Client: The target is a glycine betaine ABC transporter substrate-binding protein from Burkholderiaceae.

Target sequence: MPLRLHTVARQARRAAFLAFSLMLTAAHAQDAQTCKQLRFADIGWSDLTVTNALATAMLGPLGYSTSPVRVSVPISFVGLQKKQIDVSLGYWWPNEEAAITPYVADKSIMVLPKPNLDGAMSSLAVPTYEGDAGLKSYKDLARYYDKLGGKIYGIESGSSANNGLRKLIASNAYGLGKFTLVESSEASMLAAVKRAVRMKQWIVFWGWQPHPMNEDVQMTYLQNDESSARAARVYTAVASDFVTRCPNAARLISNLQFSVPMESQLMAKVSQGNDANRVAVAYLKQHPEVVSRWMAGVKTFDGADASKALAASFAGS

Starting minibinder: MAVQKTKNSTSYELDDNKDVSVFPPTDDTYFVAAFDTEKGLLKTKLFPASKVKDLKEEDLEELFKD

Predicted structure:
């Protein structure tokens, strides 16, 4: 009897030690090797350019690389679903909600619960001289059809902005059925806006904030039937396996929190011809409190101290 | 036809309403997504890697038929 009790006690201590060691190993589990190269959605928007650059500036010193996947909005969600894209920092709510909903419902895309940006705006907008003249809502547009030249200026074909506008026109919502949607790009649309403003001509276009246009143009955002149509939030969307496959990178990505002033400053510098990655690094060097928040609970890819790695990298740049 | 390349995709704009993206290979296949913005139709297809090297505008237009 006493010899059997000693044997059981030794085996129980070995089992507890092995279980404790496994728990410690699991607590220090690293990202999979595939996580060293993270693929980010790139829709070609100026705001997404700077948020991707900020993420890259944090991830690089931690042993990751990032690469853009240049796609339209609908194809970006298929890319997430098919695990050809790891992260999108540019899910604009509510305008993109209809496009993403099937993928959230089948759990092939995970939308992180906290927005990465509050206080965004996205809707049709006009130069303020048109707003002052009474063009303040989508319901007002049809009254000014002739002044507007029968045109609504969108951005790239395939954007949720243009898709939404196309649907409003096709259904004759707000009396818009006779309007023509001018599809182009952010840059081409803004060139048209600046030209119209210089000549005091009437134009209606897709506005959003944060963007340098809000400082370059005195503009008024139009209201639709739902008062929150101007208000937008930006969320992070990830491939369904990203959080479990890349828990360390996912922690950093979930910590990313932008602000309208932050993005506006960086976008302004990039629009002046500065490199987005360099602008992002310079910002983070000047804002150690932001770096501390974003690296909370984060290690390097290899499990080393993140604070040390970031400090060393920023000192050598 | 406009073409934009990144490390992780090649995107084609065949006209104002047709958008195709080719993603990098997994093994010997490429994932291709095609979106018709006017009809709101999204199609996906797998291609052999040998086919992707020789993709022409006619091949991309076929993604939008029927």
């Amino acid at each position: 009897m006493p010899l059997r009790l000693h044997t059981v006690a030794r085996q129980a201590r070995r089992a507890a030690f092995l279980a404790f060691s496994l728990m410690l190993t699991a607590a220090h589990a690293q990202d999979a090797q595939t996580c060293k190269q993270l693929r980010f959605a790139d829709i070609g928007w100026s705001d997404l350019t700077v948020t991707n650059a900020l993420a890259t500036a944090m991830l690089g010193p931690l042993g990751y690389s990032t690469s853009p996947v240049r796609v339209s909005v609908p194809i970006s969600f298929v890319g997430l679903q098919k695990k050809q894209i790891d992260v999108s920092l540019g899910y604009w709510w509510p305008n993109e909600e209809a496009a993403i909903t099937p993928y959230v419902a089948d759990k092939s895309i995970m939308v992180l619960p906290k927005p990465n940006l509050d206080g965004a705006m996205s809707s049709l907008a006009v130069p303020t001289y048109e707003g002052d003249a009474g063009l303040k809502s989508y319901k007002d547009l049809a009254r000014y059809y002739d002044k507007l030249g029968g045109k609504i200026y969108g951005i790239e074909s395939g954007s949720s902005a243009n898709n939404g506008l196309r649907k409003l026109i096709a259904s004759n919502a707000y009396g818009l059925g006779k309007f023509t949607l001018v599809e182009s790009s952010e840059a081409s649309m803004l060139a048209a806006v600046k030209r119209a403003v210089r000549m005091k001509q009437w134009i209606v276009f897709w506005g959003w904030q944060p963007h340098p246009m809000n400082e370059d143009v005195q503009m008024t955002y139009l209201q639709n039937d739902e008062s929150s149509a101007r208000a937008a939030r930006v969320y992070t969307a990830v491939a369904s396996d990203f959080v479990t496959r890349c828990p360390n990178a996912a922690r950093l990505i979930s910590n990313l929190q932008f602000s309208v002033p932050m993005e506006s400053q960086l976008m302004a510098k990039v629009s002046q011809g500065n490199d987005a990655n360099r602008v992002a690094v310079a910002y983070l060097k000047q804002h150690p409190e932001v770096v501390s928040r974003w690296m909370a609970g984060v290690k390097t890819f290899d499990g080393a101290d993140a604070s040390k790695a970031l400090a060393a990298s920023f000192a050598g740049s | 036809m406009a073409v934009q390349k990144t490390k992780n995709s090649t995107s084609y704009e065949l006209d104002d309403n047709k958008d195709v993206s080719v993603f990098p290979p997994t093994d010997d296949t490429y994932f291709v997504a095609a979106f018709d913005t006017e009809k709101g139709l999204l199609k996906t297809k797998l291609f052999p890697a040998s086919k992707v090297k020789d993709l022409k505008e006619e091949d991309l237009e076929e993604l939008f038929k029927d």

Consultant: All structures here are modelled, and the effects on binding are predicted from them, not measured.

Client: The first mutant carries K7S in a binder loop and A33W in strand 4. What happens?

Consultant: The starting design, our first reference, has no reliable placement on the target, so neither old residue has assignable contacts. The mutant scores below it. Its placement is uncertain too, leaving the loss unexplained.

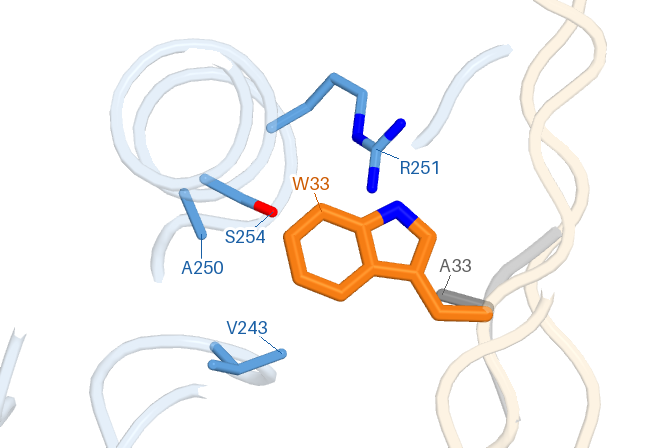
A33W with the old binder laid onto the new pose, showing the old side chain in gray, the new in orange, and target V243, A250, R251 and S254 in blue. Here and below, any dashes link polar atoms that lie close in one sampled model; the text follows the consensus of the predictions, so the two can differ.

Client: What about T6N and F23L, both in loops?

Consultant: Again, the old contacts are unknown. This pair comes out behind in the prediction, with no dependable interface to show why.

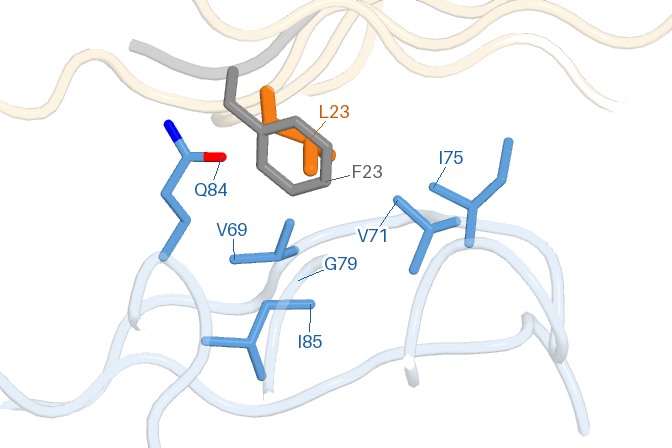
F23L with target V69, V71, I75 and I85.

Client: And the loop mutation T37S?

Consultant: T37 has no known partners either. Serine gives a predicted gain, and this mutant becomes the reference. The binder now has a defined placement, with the S37 backbone hydrogen-bonded to target R166. Removing threonine's methyl group may let the loop settle against the target.

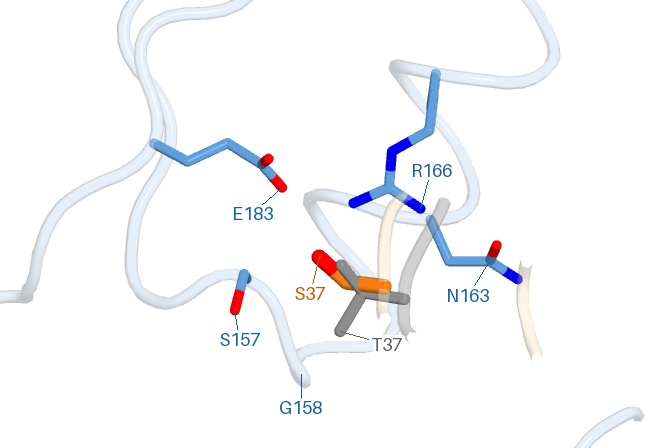
T37S with target S157, G158 and R166.

Client: Keeping S37, what do F35Y in strand 4 and F47I in strand 5 do?

Consultant: F35 rests against target P74, I75 and G158, while F47 has no consistent partner. Predicted binding is stronger, and both mutations carry forward. Y35 keeps the ring's contacts and adds a hydrogen bond to target N163, while I47 stays off the interface. The added hydroxyl is a plausible contributor, but neither mutation appears alone.

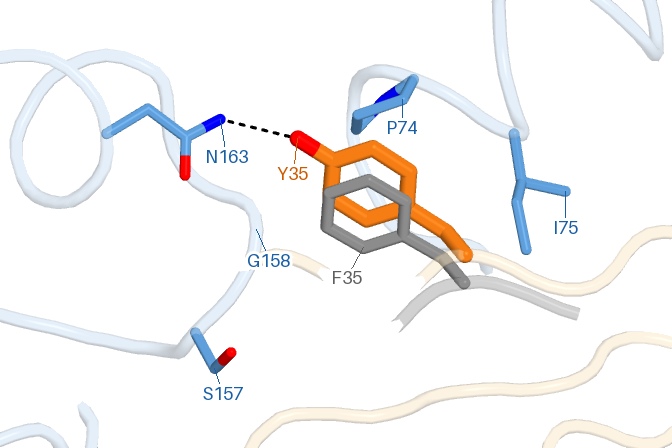
F35Y with target P74, I75, G158 and N163.

Client: How about D15S in strand 2 with D27K in a loop?

Consultant: Neither aspartate holds a contact with the target. The mutant scores above the reference and replaces it. The new residues make no lasting contacts either, but others rearrange. Binder S9 meets target V69, S11 meets target R70, and S21 hydrogen-bonds to the R70 backbone. Meanwhile, binder K7 releases target Q37, and N8 leaves target R39 and V69. The effect looks indirect, perhaps through the binder's reduced negative charge.

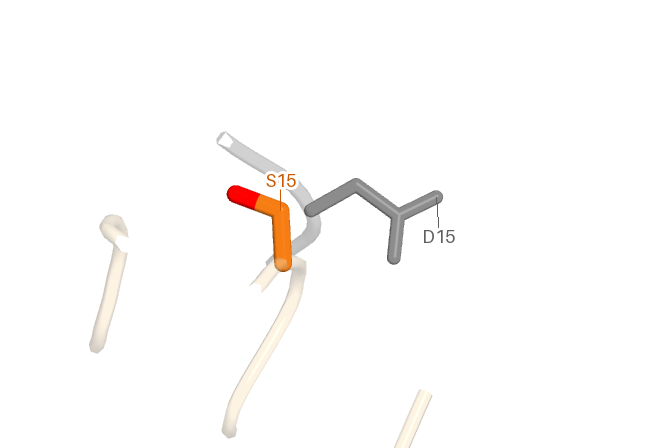
D15S, with no target residue close enough to draw.

Client: What follows from S21H in strand 3 and F23H in the adjoining loop?

Consultant: Besides its bond to target R70, S21 touches target I75. F23 nestles among target V69, V71, I75, G79, Q84 and I85. The predicted loss is large, and the binder has no trustworthy placement. Histidine may be too bulky at 21 and too polar for the mostly hydrophobic patch around 23, though their effects cannot be separated.

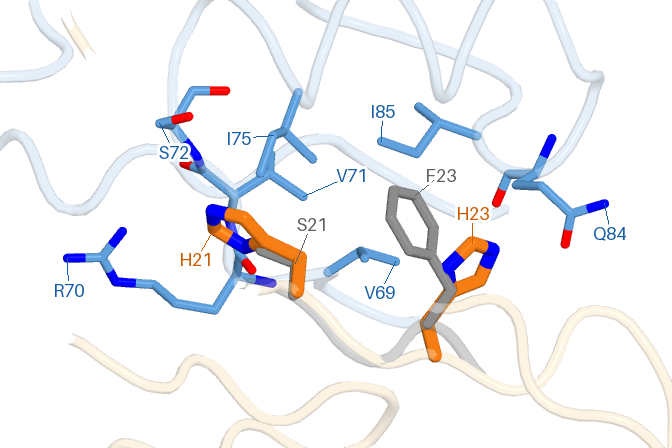
S21H and F23H laid onto the reference pose, with target V69, R70, V71 and I75.

Client: Suppose K27D puts the aspartate back?

Consultant: K27 has no regular partner on the target. The reversal comes out behind in the prediction, so lysine stays. D27 also lacks a partner, but the recently gained S9, S11 and S21 contacts go. Binder N8 returns to target R39 and V69, and S11 bonds to the R70 backbone instead. This isolates a contribution from position 27, possibly through charge or loop shape.

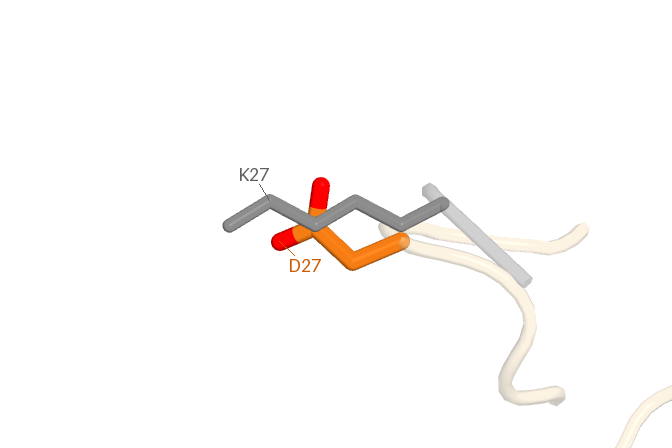
K27D with the old binder laid onto the new pose and no target residue near enough to draw.

Client: What about Y35L together with S37Y?

Consultant: In the current reference, Y35 lies against target P74, I75 and G158, while S37 touches target S157 and bonds to its backbone. The mutant scores far below the reference. L35 loses G158, and Y37 contacts target S157 and G158 and bonds to S72. The binder shifts, losing contacts from S21, L42 and T44. Leucine may lack the ring's reach, or the larger residue at 37 may displace the binder.

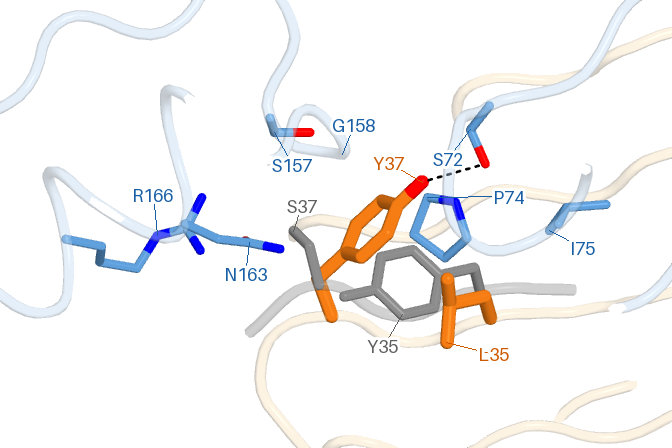
Y35L and S37Y with target S72, P74, I75, S157 and G158.

Client: And F23I with F31D in strand 4?

Consultant: F23 covers the patch around target V71 and I75, and F31 leans on target K82 and Q84. The pair is predicted to be highly damaging, and no reliable complex emerges. Although isoleucine is hydrophobic and aspartate could pair with lysine, together they apparently cannot replace the two broad rings.

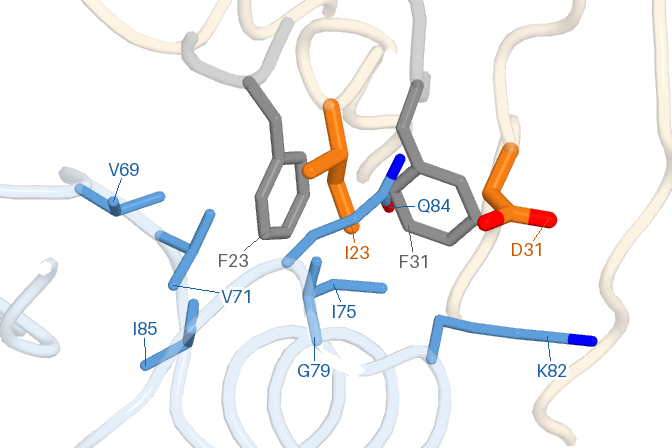
F23I and F31D with target V71, I75, K82 and Q84.

Client: How do Q4Y in strand 1 and L42H in strand 5 fare?

Consultant: Q4 touches target R70, and L42 sits against P74, I75 and V78 on a target helix. Predicted binding is much weaker. Y4 retains R70, but H42 loses I75, and binder S9, S11 and S21 lose contacts with target V69 and R70. A polar ring probably suits this nonpolar helix face poorly, although Q4Y may share the blame.

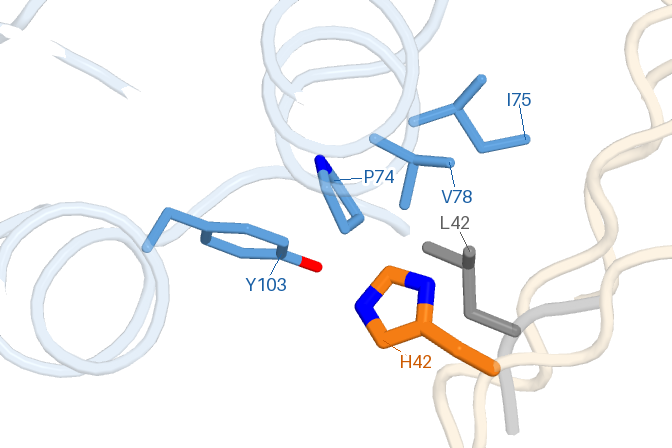
L42H with target P74, I75 and V78.

Client: What of the loop mutation P24W with F31H?

Consultant: P24 touches target V69, and F31 lies along target K82 and Q84. This mutant comes out far behind in the prediction, with its position on the target unresolved. Replacing proline may loosen or crowd the loop that carries F23, and histidine may pack less well at 31.

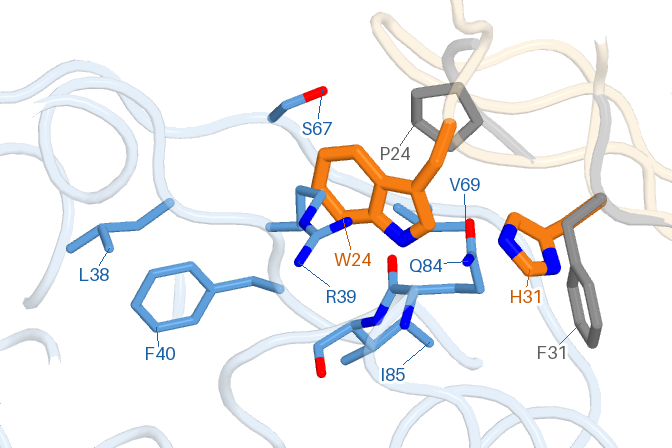
P24W and F31H laid onto the reference pose, with target R39, V69 and Q84.

Client: And E13H in strand 2 with P24Q?

Consultant: E13 has no persistent contact, while P24 has target V69. The result is a large predicted loss. Neither new residue engages the target steadily. Binder T6 loses target P68 and S9 loses V69, while binder N8 bonds to the P68 backbone and P25 reaches target R39 and Q84. Both mutants lacking P24 suggest that proline shapes this loop, but each has a second mutation.

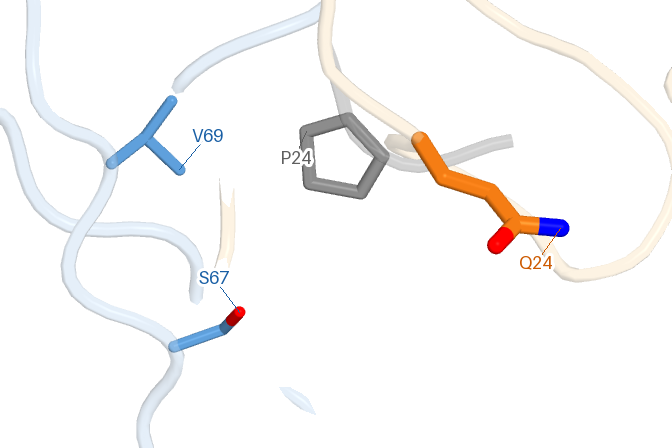
P24Q with target S67 and V69.

Client: What happens with A34V in strand 4 and S37W?

Consultant: A34 only grazes target I75, and S37 bonds to the backbone of target S157. The mutant scores far below the reference. V34 still just brushes I75, while W37 touches target S157 and E183, bonds to S157, and uses its backbone to bond to R166. Elsewhere, contacts around target V69 and R70 rearrange, and binder D19 loses its bond to target S72. Bulk at 37 may disturb the wider fit, though valine could also matter.

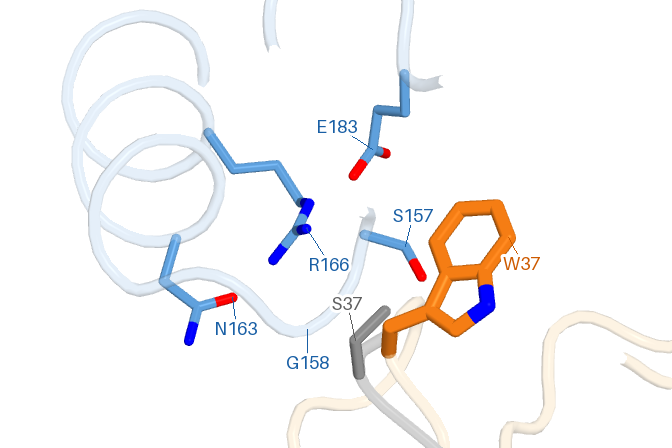
S37W with target S157, R166 and E183.

Client: And Y35V alone?

Consultant: Y35 spans target P74, I75 and G158. Valine is predicted to be severely damaging, and the binder can no longer be placed reliably. A short, branched side chain probably cannot bridge the target's helix and its G158 loop, consistent with leucine also missing G158.

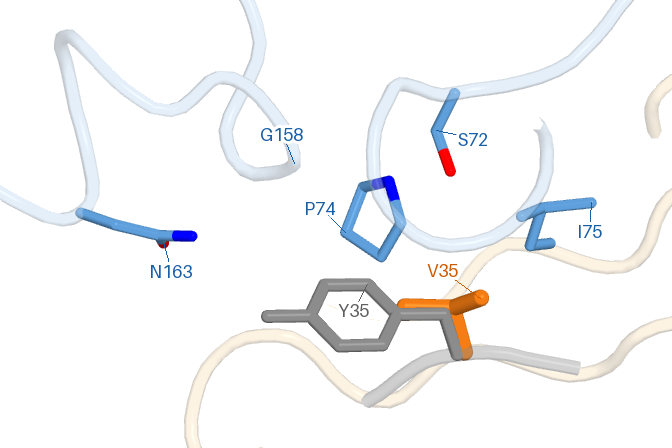
Y35V laid onto the reference pose, with target P74, I75 and G158.

Client: Which design is best overall?

Consultant: The one carrying D15S, D27K, F35Y, T37S and F47I. It scores far above the start, and its interface is predicted with confidence.

Its sequence: MAVQKTKNSTSYELSDNKDVSVFPPTKDTYFVAAYDSEKGLLKTKLIPASKVKDLKEEDLEELFKD

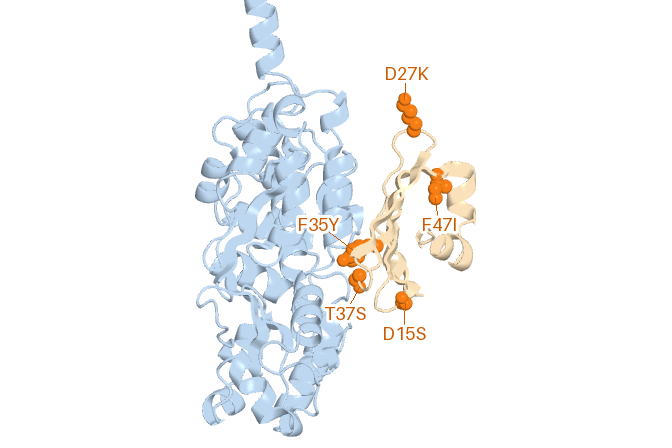
The final complex, with the target pale blue, the binder pale orange and side chains that differ from the start as orange spheres.

Client: So what does this target want from a binder?

Consultant: The predictions favor hydrophobic cover around target I75: an aromatic ring at binder position 35, phenylalanine at 23 and leucine at 42, flanked by F31, P24, A33 and T44. The case for 35 is the most direct, since evidence for the others comes from paired mutations or contacts alone. Around this core they favor small polar side chains, with S37 at the target's S157 loop and T6, S9 and S21 bonding to the backbone of target P68 and R70. Away from the interface, lysine is preferred to aspartate at 27.

They argue against an aliphatic residue at 35 and, more tentatively, against bulk at 21 or 37, polar residues at 23, 31 or 42, and replacing P24.